# Fitting an antibody to a bacterial methylase

An exposed protein strand poses a mixed chemical problem: its backbone needs hydrogen-bond partners, while its side chains may be oily or charged. This site, on a bacterial pseudaminic acid biosynthesis-associated methylase, presented all of these to an antibody Fv. All structures and binding changes here were computed, and none was checked by measurement.

Target sequence: MHNSSILDFVPSRQWDLTLIKGVLIHINPEALPQVYDKLFAACGSYLMVTEYYNPVPVAIPYRGHTDRLFKRDFAGEVMDRHPQLQLVDYGFVYHRDPNFPQDDITFFLMKKQ

Starting antibody: VH: QVQLVQSGAEVKKPGSSVKVSCKASGGSLGNIFISWVRQAPGQGLEWMGWIIANFGMTNYAQKFQGRVIITADESSNTAYMELNSLKSEDTAVYYCAKNPGADWGFIILADANGFGIWGQGTMVTVSS VL: DIVLTQTPLSLPVSLGDQASISCRSSQSFVDSNGNSLFHWYLQKPGQSPKLLIYKMSNRYSGVPDRFSGSGSGTDFTLKISRVEAEDLGVYFCSQDYGFLSITFGAGTKLELK

Predicted starting complex, target first:
């Protein structure tokens, strides 16, 4: 699977649920508006974004690079660009959760009006 | 081509727990949106909850909230349903079932088109 | 809570008959695209349920065209134009509430007179 292939993704239809996890954090910020448009175009009813959250945009050093990992308010940015999306639920998945341990991550579930 | 194969029948005592497995074959668990549905003998179908395996996100029916834990192990391509504090009325066939969807590796796309693929069912009998 | 009421609970038929099964929802729900998230299943003795009709009127892959679904508001109908022996079993309606919850009807047993 290729993170760069989301830039080549052209949705052929809408789906009831569109989910993305751990992808937006690796997208060059200049390309994010295009990716948000692809996610919105694929979304018929629900969009879920599960990414590393930060209230403001930051670039995180990653394996010696500063252009590979970005934290920001991805859900807020997609809702700002596409106001038809409304937040339904959000949460934090804790790395010490005994039932499903994974890296700390936030999810945002949005409904298309 | 995707098939869901469940673990064998179980006999349990009241107050104990059961954990039923559901292994996917012919496809990866990563594009599997798995629900659990039960059917008491001679009764109808009752949805218990779902998991999105590659997200670890779950949603439980209110009736089972606090007693059910749905998990997945991507390395073994298997989903699990654990039901705690068993009672005699939990005697049922437990099914795993899957919605249609598409997986582009970076995005999951799913429809609310009902359950097109079902496991064979696992009988759980709760008796003293 | 959404309650689905199926009628009749038992439907005796002769082979070749037309059969009609009703399902009434206590609450109307359509998704943001206007789709009724109403589905029909057949469970034959000793088997898992099988999907017949999804989103009110769409036949699932491999389902014969003698099966049709229709409805409006809270009232939904499954019709079988010519009952065959392989159609005998218990029919369940279901309603999805987005991806938030799923409810099943109590079932209708289609059986020979």
């Amino acid at each position: 699977m290729h993170n760069s292939s989301i830039l080549d993704f052209v949705p052929s239809r809408q789906w009831d649920l569109t989910l993305i996890k751990g992808v937006l954090i690796h997208i060059n910020p200049e390309a994010l508006p295009q990716v948000y448009d692809k996610l919105f175009a694929a979304c018929g009813s629900y969009l879920m974004v599960t990414e590393y959250y930060n209230p403001v945009p930051v670039a995180i050093p990653y394996r010696g690079h500063t252009d590979r990992l970005f934290k920001r308010d991805f859900a807020g940015e997609v809702m700002d660009r596409h106001p038809q999306l409304q937040l339904v639920d959000y949460g934090f998945v804790y790395h010490r959760d005994p039932n499903f341990p994974q890296d700390d991550i936030t999810f945002f579930l949005m409904k298309k009006q | 081509q995707v098939q869901l194969v469940q673990s064998g029948a179980e006999v349990k005592k009241p107050g104990s727990s059961v954990k039923v497995s559901c292994k996917a074959s012919g496809g990866s668990l990563g594009n599997i949106f798995i629900s659990w549905v039960r059917q008491a003998p001679g009764q109808g179908l009752e949805w218990m909850g779902w998991i999105i395996a590659n997200f670890g996100m779950t949603n439980y029916a209110q009736k089972f909230q606090g007693r059910v834990i749905i998990t997945a192990d991507e390395s073994s391509n298997t989903a699990y349903m654990e039901l705690n504090s068993l009672k005699s009325e939990d005697t049922a066939v437990y099914y795993c079932a899957k919605n249609p969807g598409a997986d582009w590796g970076f995005i999951i796309l799913a429809d609310a088109n009902g359950f097109g693929i079902w496991g064979q069912g696992t009988m759980v009998t709760v008796s003293s | 809570d959404i309650v689905l009421t199926q009628t009749p609970l038992s439907l005796p038929v002769s082979l070749g008959d037309q059969a009609s099964i009703s399902c009434r929802s206590s609450q109307s729900f359509v998704d943001s695209n206007g789709n009724s998230l109403f589905h029909w299943y057949l469970q034959k003795p000793g088997q898992s349920p099988k999907l017949l009709i999804y989103k009110m009127s769409n036949r699932y892959s491999g389902v014969p065209d003698r099966f049709s679904g229709s409805g409006s508001g809270t009232d939904f109908t499954l019709k079988i134009s010519r009952v065959e022996a392989e159609d005998l079993g218990v029919y369940f309606c279901s309603q999805d509430y987005g991806f938030l919850s799923i409810t099943f009807g109590a079932g209708t047993k289609l059986e020979l007179k």

Antibody residues are marked HC (heavy chain) or LC (light chain), and unmarked residues belong to the target. Numbering is sequential along each chain.

In the starting model, the third heavy-chain loop, CDR-H3, paired with the strand's backbone at D16, L17 and L19. Each step mutated the running best, initially the starting antibody.

## Step 1: HC I52T and LC K55M

HC I52 rested against L19, and LC K55 formed a salt bridge with D16. Under HC I52T and LC K55M, predicted binding was far worse.

Threonine found no lasting contact, and methionine only grazed D16. Losing either the hydrophobic contact or the charge pair could explain the drop. Neither mutation was kept.

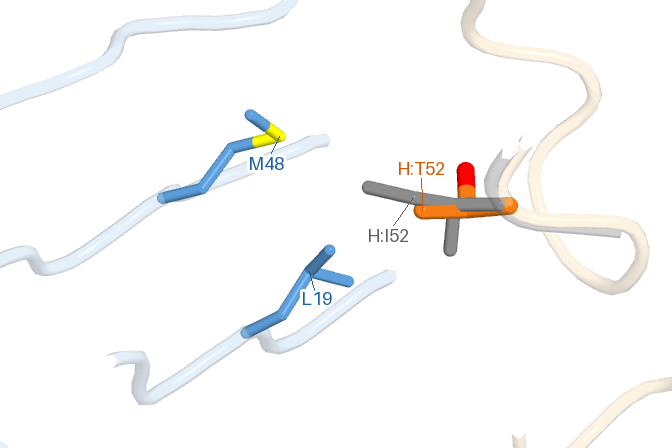
HC I52T near L19 and M48, with the old side chain gray, the new one orange and target residues blue. Each close-up shows one of several predicted models, with close polar atoms joined by dashes; the text follows the consensus of the predictions, so the two can differ.

## Step 2: HC W104E/L109F

HC W104 touched F9, while HC L109 sat among F9, W15 and T18. Carrying HC W104E/L109F, the antibody was predicted to bind more strongly, and it became the running best.

Glutamate still touched F9. Phenylalanine kept leucine's partners and also reached A42, so its larger ring may have filled that hydrophobic space better, although neither mutation was tested alone.

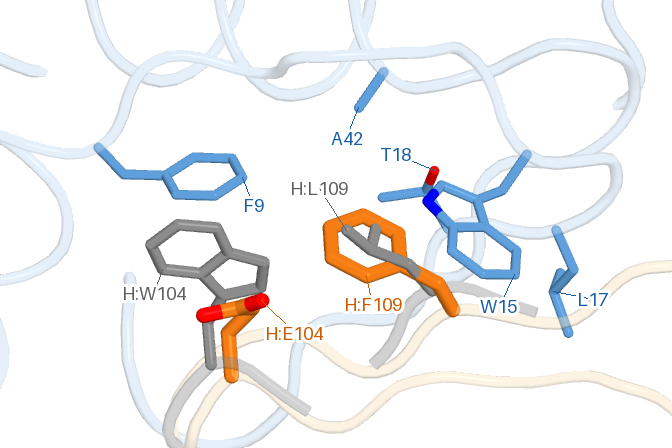
HC W104E/L109F with F9, W15, L17, T18 and A42.

## Step 3: HC I108M/N113H

HC I108 lay against L19 and paired with its backbone, whereas HC N113 only brushed D16. The HC I108M/N113H change was computed to be neutral and was not kept.

Both replacements reproduced the old contacts. Methionine, also nonpolar, apparently served much as isoleucine had.

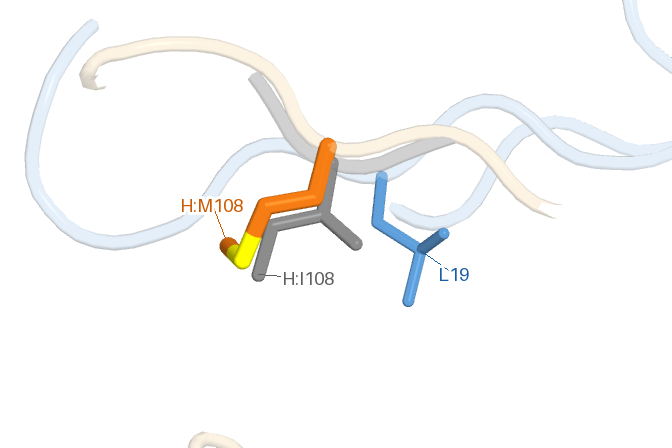
HC I108M beside L19.

## Step 4: HC A112Y and LC D31N

The backbone of HC A112 hydrogen-bonded to D16, and LC D31 held a like charge near that same aspartate. Under HC A112Y and LC D31N, predicted binding was essentially unaffected, so the running best stood.

Tyrosine kept the bond and spread over D16, L17 and Y46, while asparagine removed the charge. Losses elsewhere, including the contact of LC F99 with D16, may have offset these apparent gains.

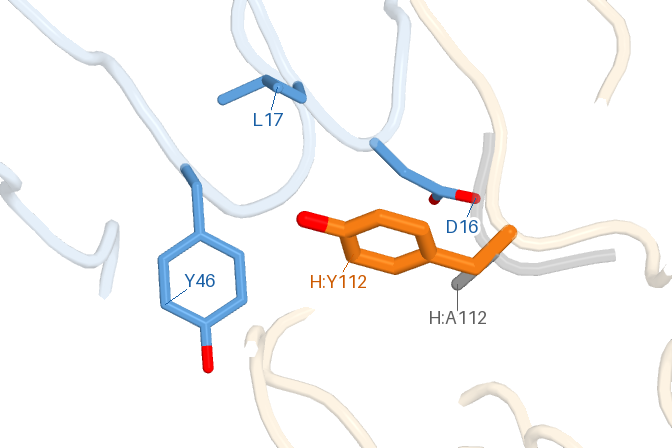
HC A112Y with D16, L17 and Y46.

## Step 5: HC A110R/N113Q

HC A110 paired with the backbone of D16 and L17 and nestled against L17, while HC N113 skimmed D16. Carrying HC A110R/N113Q, the antibody formed a weaker modelled interaction than the running best, and the pair was dropped.

Arginine preserved alanine's contacts, glutamine made no steady ones, and several light-chain contacts shifted. A long, charged side chain may fit poorly within the strand pairing, but the contacts did not establish that.

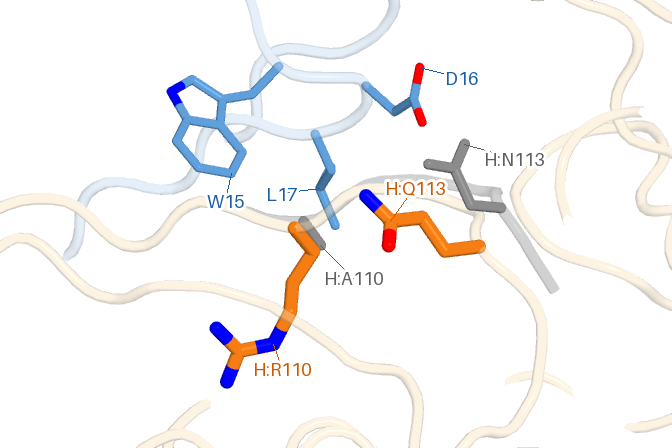
HC A110R/N113Q near W15, D16 and L17.

## Step 6: HC F55L/D111N

HC F55 leaned on L19 and K21. HC D111 formed a salt bridge with R13 and also contacted W15 and D16. The HC F55L/D111N change was predicted to hurt binding and was discarded.

Leucine no longer reached L19, and asparagine kept W15 and D16 but gave up the salt bridge. The missing charge pair or the missing aromatic ring could have been responsible.

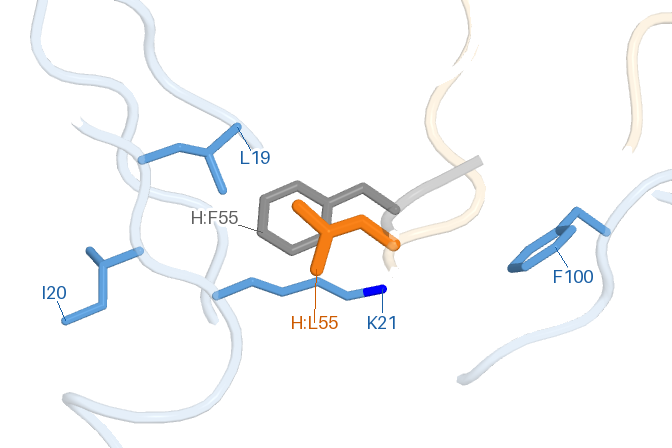
HC F55L with L19, I20, K21 and F100.

## Step 7: LC S32Q/K55R

LC S32 touched S45 and K112, hydrogen-bonding to the latter's backbone, and LC K55 paired with D16. Under LC S32Q/K55R, computed binding was worse, leaving the running best in place.

Glutamine traded S45 and the hydrogen bond for contact with Q113, while arginine retained the salt bridge. Both replacements are bulkier and perhaps fitted less comfortably.

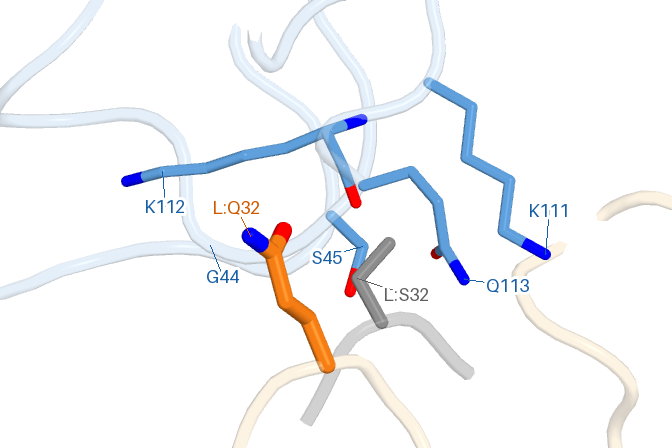
LC S32Q near G44, S45, K111, K112 and Q113.

## Step 8: HC I108L/D111K

HC I108 met L19 through both backbone and side chain, and HC D111 engaged R13, W15 and D16. Carrying HC I108L/D111K, the antibody had a far weaker predicted interaction than the running best and was set aside.

Leucine kept the backbone pairing but lost the packing, and lysine retained only W15. Placing a positive charge near R13 was plausibly costly, though leucine may have contributed.

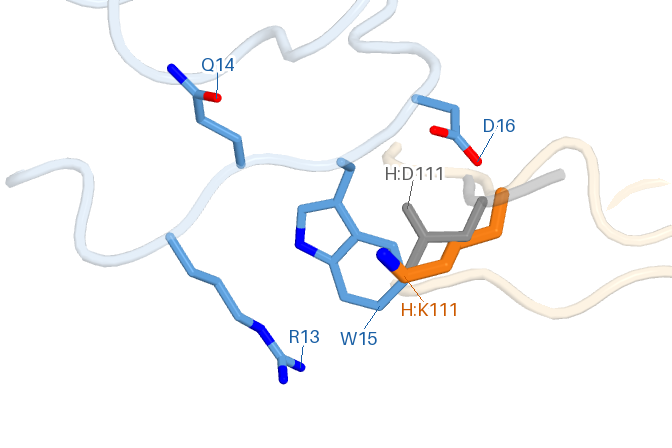
HC D111K with R13, Q14, W15 and D16.

## Step 9: HC F33T and LC G98Y

HC F33 rested on L17, while LC G98 scarcely reached Y46. Combining HC F33T with LC G98Y hurt predicted binding, and neither was retained.

Tyrosine settled against Y46, but threonine had no stable partner, and hydrogen bonds to Q102 and K112 disappeared elsewhere. Those losses may have outweighed the new aromatic contact.

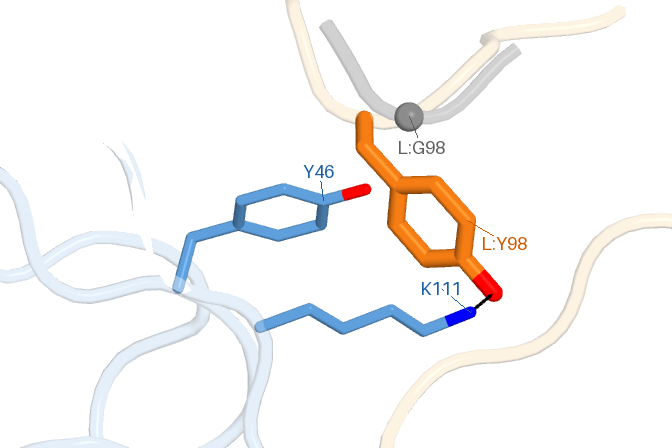
LC G98Y beside Y46 and K111.

## Step 10: HC I108F/A112L

HC I108 lay on L19, and HC A112 met D16 through a backbone hydrogen bond. Under HC I108F/A112L, modelled binding was better, making this the running best.

The backbone bonds at both positions survived, with phenylalanine against L19 and leucine now against D16. Elsewhere, HC F55 gained I20 and M48, and HC T58 reached F100. Broader nonpolar packing probably helped, but the credit belongs to the pair.

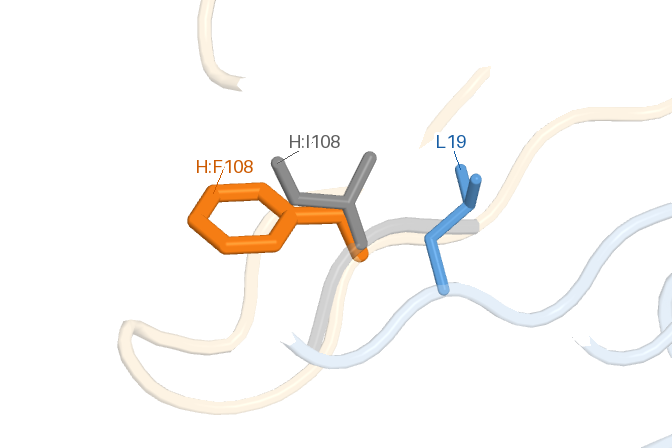
HC I108F beside L19.

## Step 11: HC A110P and LC F99M

HC A110 paired with the backbone of D16 and L17, and LC F99 touched L17, Y46 and the target's L109. Carrying HC A110P and LC F99M, the antibody was expected to bind far more weakly than the running best, so both were dropped.

Methionine kept the ring's partners. Proline added contact with L19 but lost the bond to D16. Its lack of a backbone NH is a likely cause, though the light-chain mutation cannot be excluded.

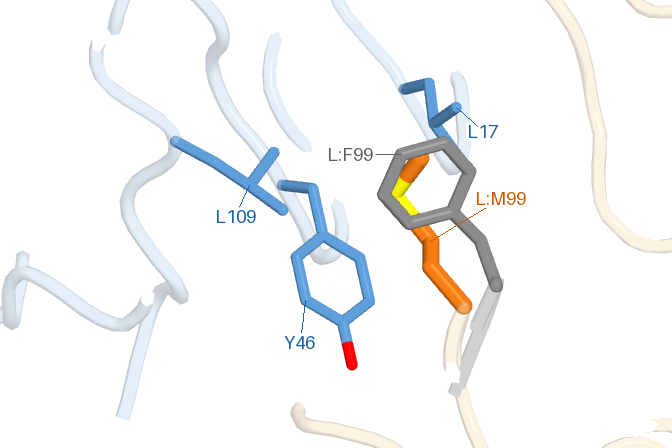
LC F99M with target residues L17, Y46 and L109.

## Step 12: HC F55Y and LC L100R

HC F55 sat among L19, I20, K21, M48 and T50, whereas LC L100 had no persistent target contact. The combination of HC F55Y and LC L100R was neutral for predicted binding and was not adopted.

Tyrosine kept only K21 and T50 but hydrogen-bonded to K21, possibly compensating for the reduced packing. Arginine remained unengaged.

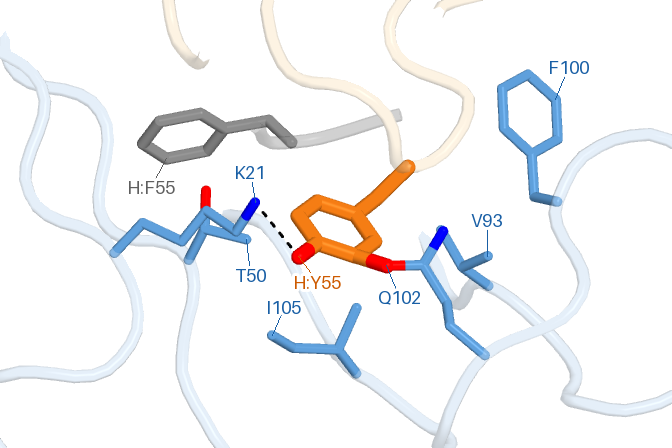
HC F55Y near K21, T50, V93, F100, Q102 and I105, with the old antibody overlaid on the new pose.

## Step 13: HC E104D and LC S32A

HC E104 touched F9, while LC S32 contacted S45 and hydrogen-bonded to K112. Under HC E104D and LC S32A, computed binding was about the same, and the running best stayed.

Aspartate barely reached F9, and alanine kept only its packing against K112. Neither the lost F9 contact nor the serine's hydrogen bond seemed essential.

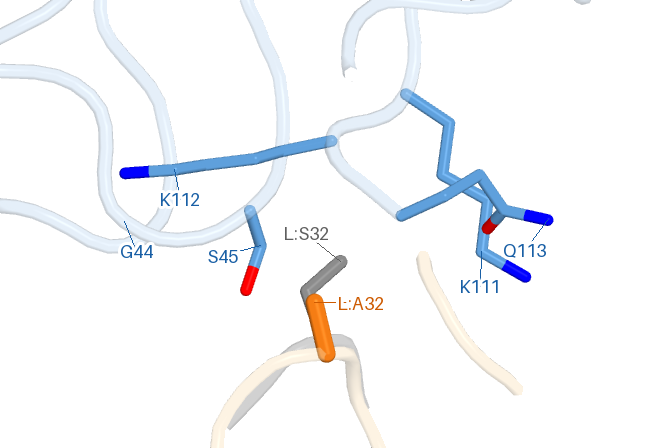
LC S32A near G44, S45, K111, K112 and Q113.

## Step 14: HC F108L and LC K55Y

HC F108 covered L19, and LC K55 supplied the salt bridge to D16. Carrying HC F108L and LC K55Y, the antibody formed a weaker predicted interaction than the running best and was not kept.

Leucine still paired with and touched L19, while tyrosine replaced the salt bridge with a hydrogen bond. Either the smaller hydrophobic surface or the lost charge could account for this.

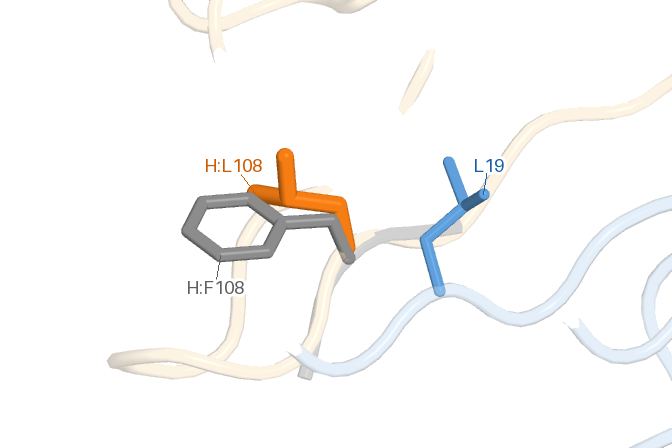
HC F108L beside L19.

## The final design: HC W104E/I108F/L109F/A112L

The overall best emerged at step 10 and included the mutations from step 2. Its interface was modelled with confidence, and it was predicted to bind better than the starting antibody.

Final sequence: VH: QVQLVQSGAEVKKPGSSVKVSCKASGGSLGNIFISWVRQAPGQGLEWMGWIIANFGMTNYAQKFQGRVIITADESSNTAYMELNSLKSEDTAVYYCAKNPGADEGFIFFADLNGFGIWGQGTMVTVSS VL: DIVLTQTPLSLPVSLGDQASISCRSSQSFVDSNGNSLFHWYLQKPGQSPKLLIYKMSNRYSGVPDRFSGSGSGTDFTLKISRVEAEDLGVYFCSQDYGFLSITFGAGTKLELK

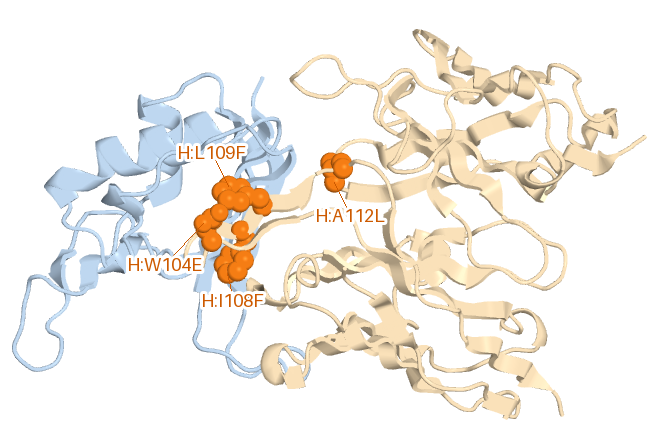
The final complex, with the target pale blue, the antibody pale orange and the mutated side chains as orange spheres.

## What this target wants

The predictions favor a CDR-H3 that pairs with the target strand through HC 108 and HC 110, flanked by hydrophobic side chains. The preferred set was phenylalanine at HC 108 over L19, phenylalanine at HC 109 against F9 and W15, alanine at HC 110 and leucine at HC 112. Nearby, they favor keeping HC I52 against L19 and an aromatic ring at HC 55.

They also favor an acid at HC 111 for R13 and lysine at LC 55 for D16, since every design altering either fared worse. HC 104 and LC 100 looked more tolerant, and LC 32 accepted alanine.

The models argue against proline or arginine at HC 110, leucine at HC 108, a positive charge at HC 111, and threonine at HC 33 or HC 52. Because mutations always came in pairs, each single-position preference remains an inference.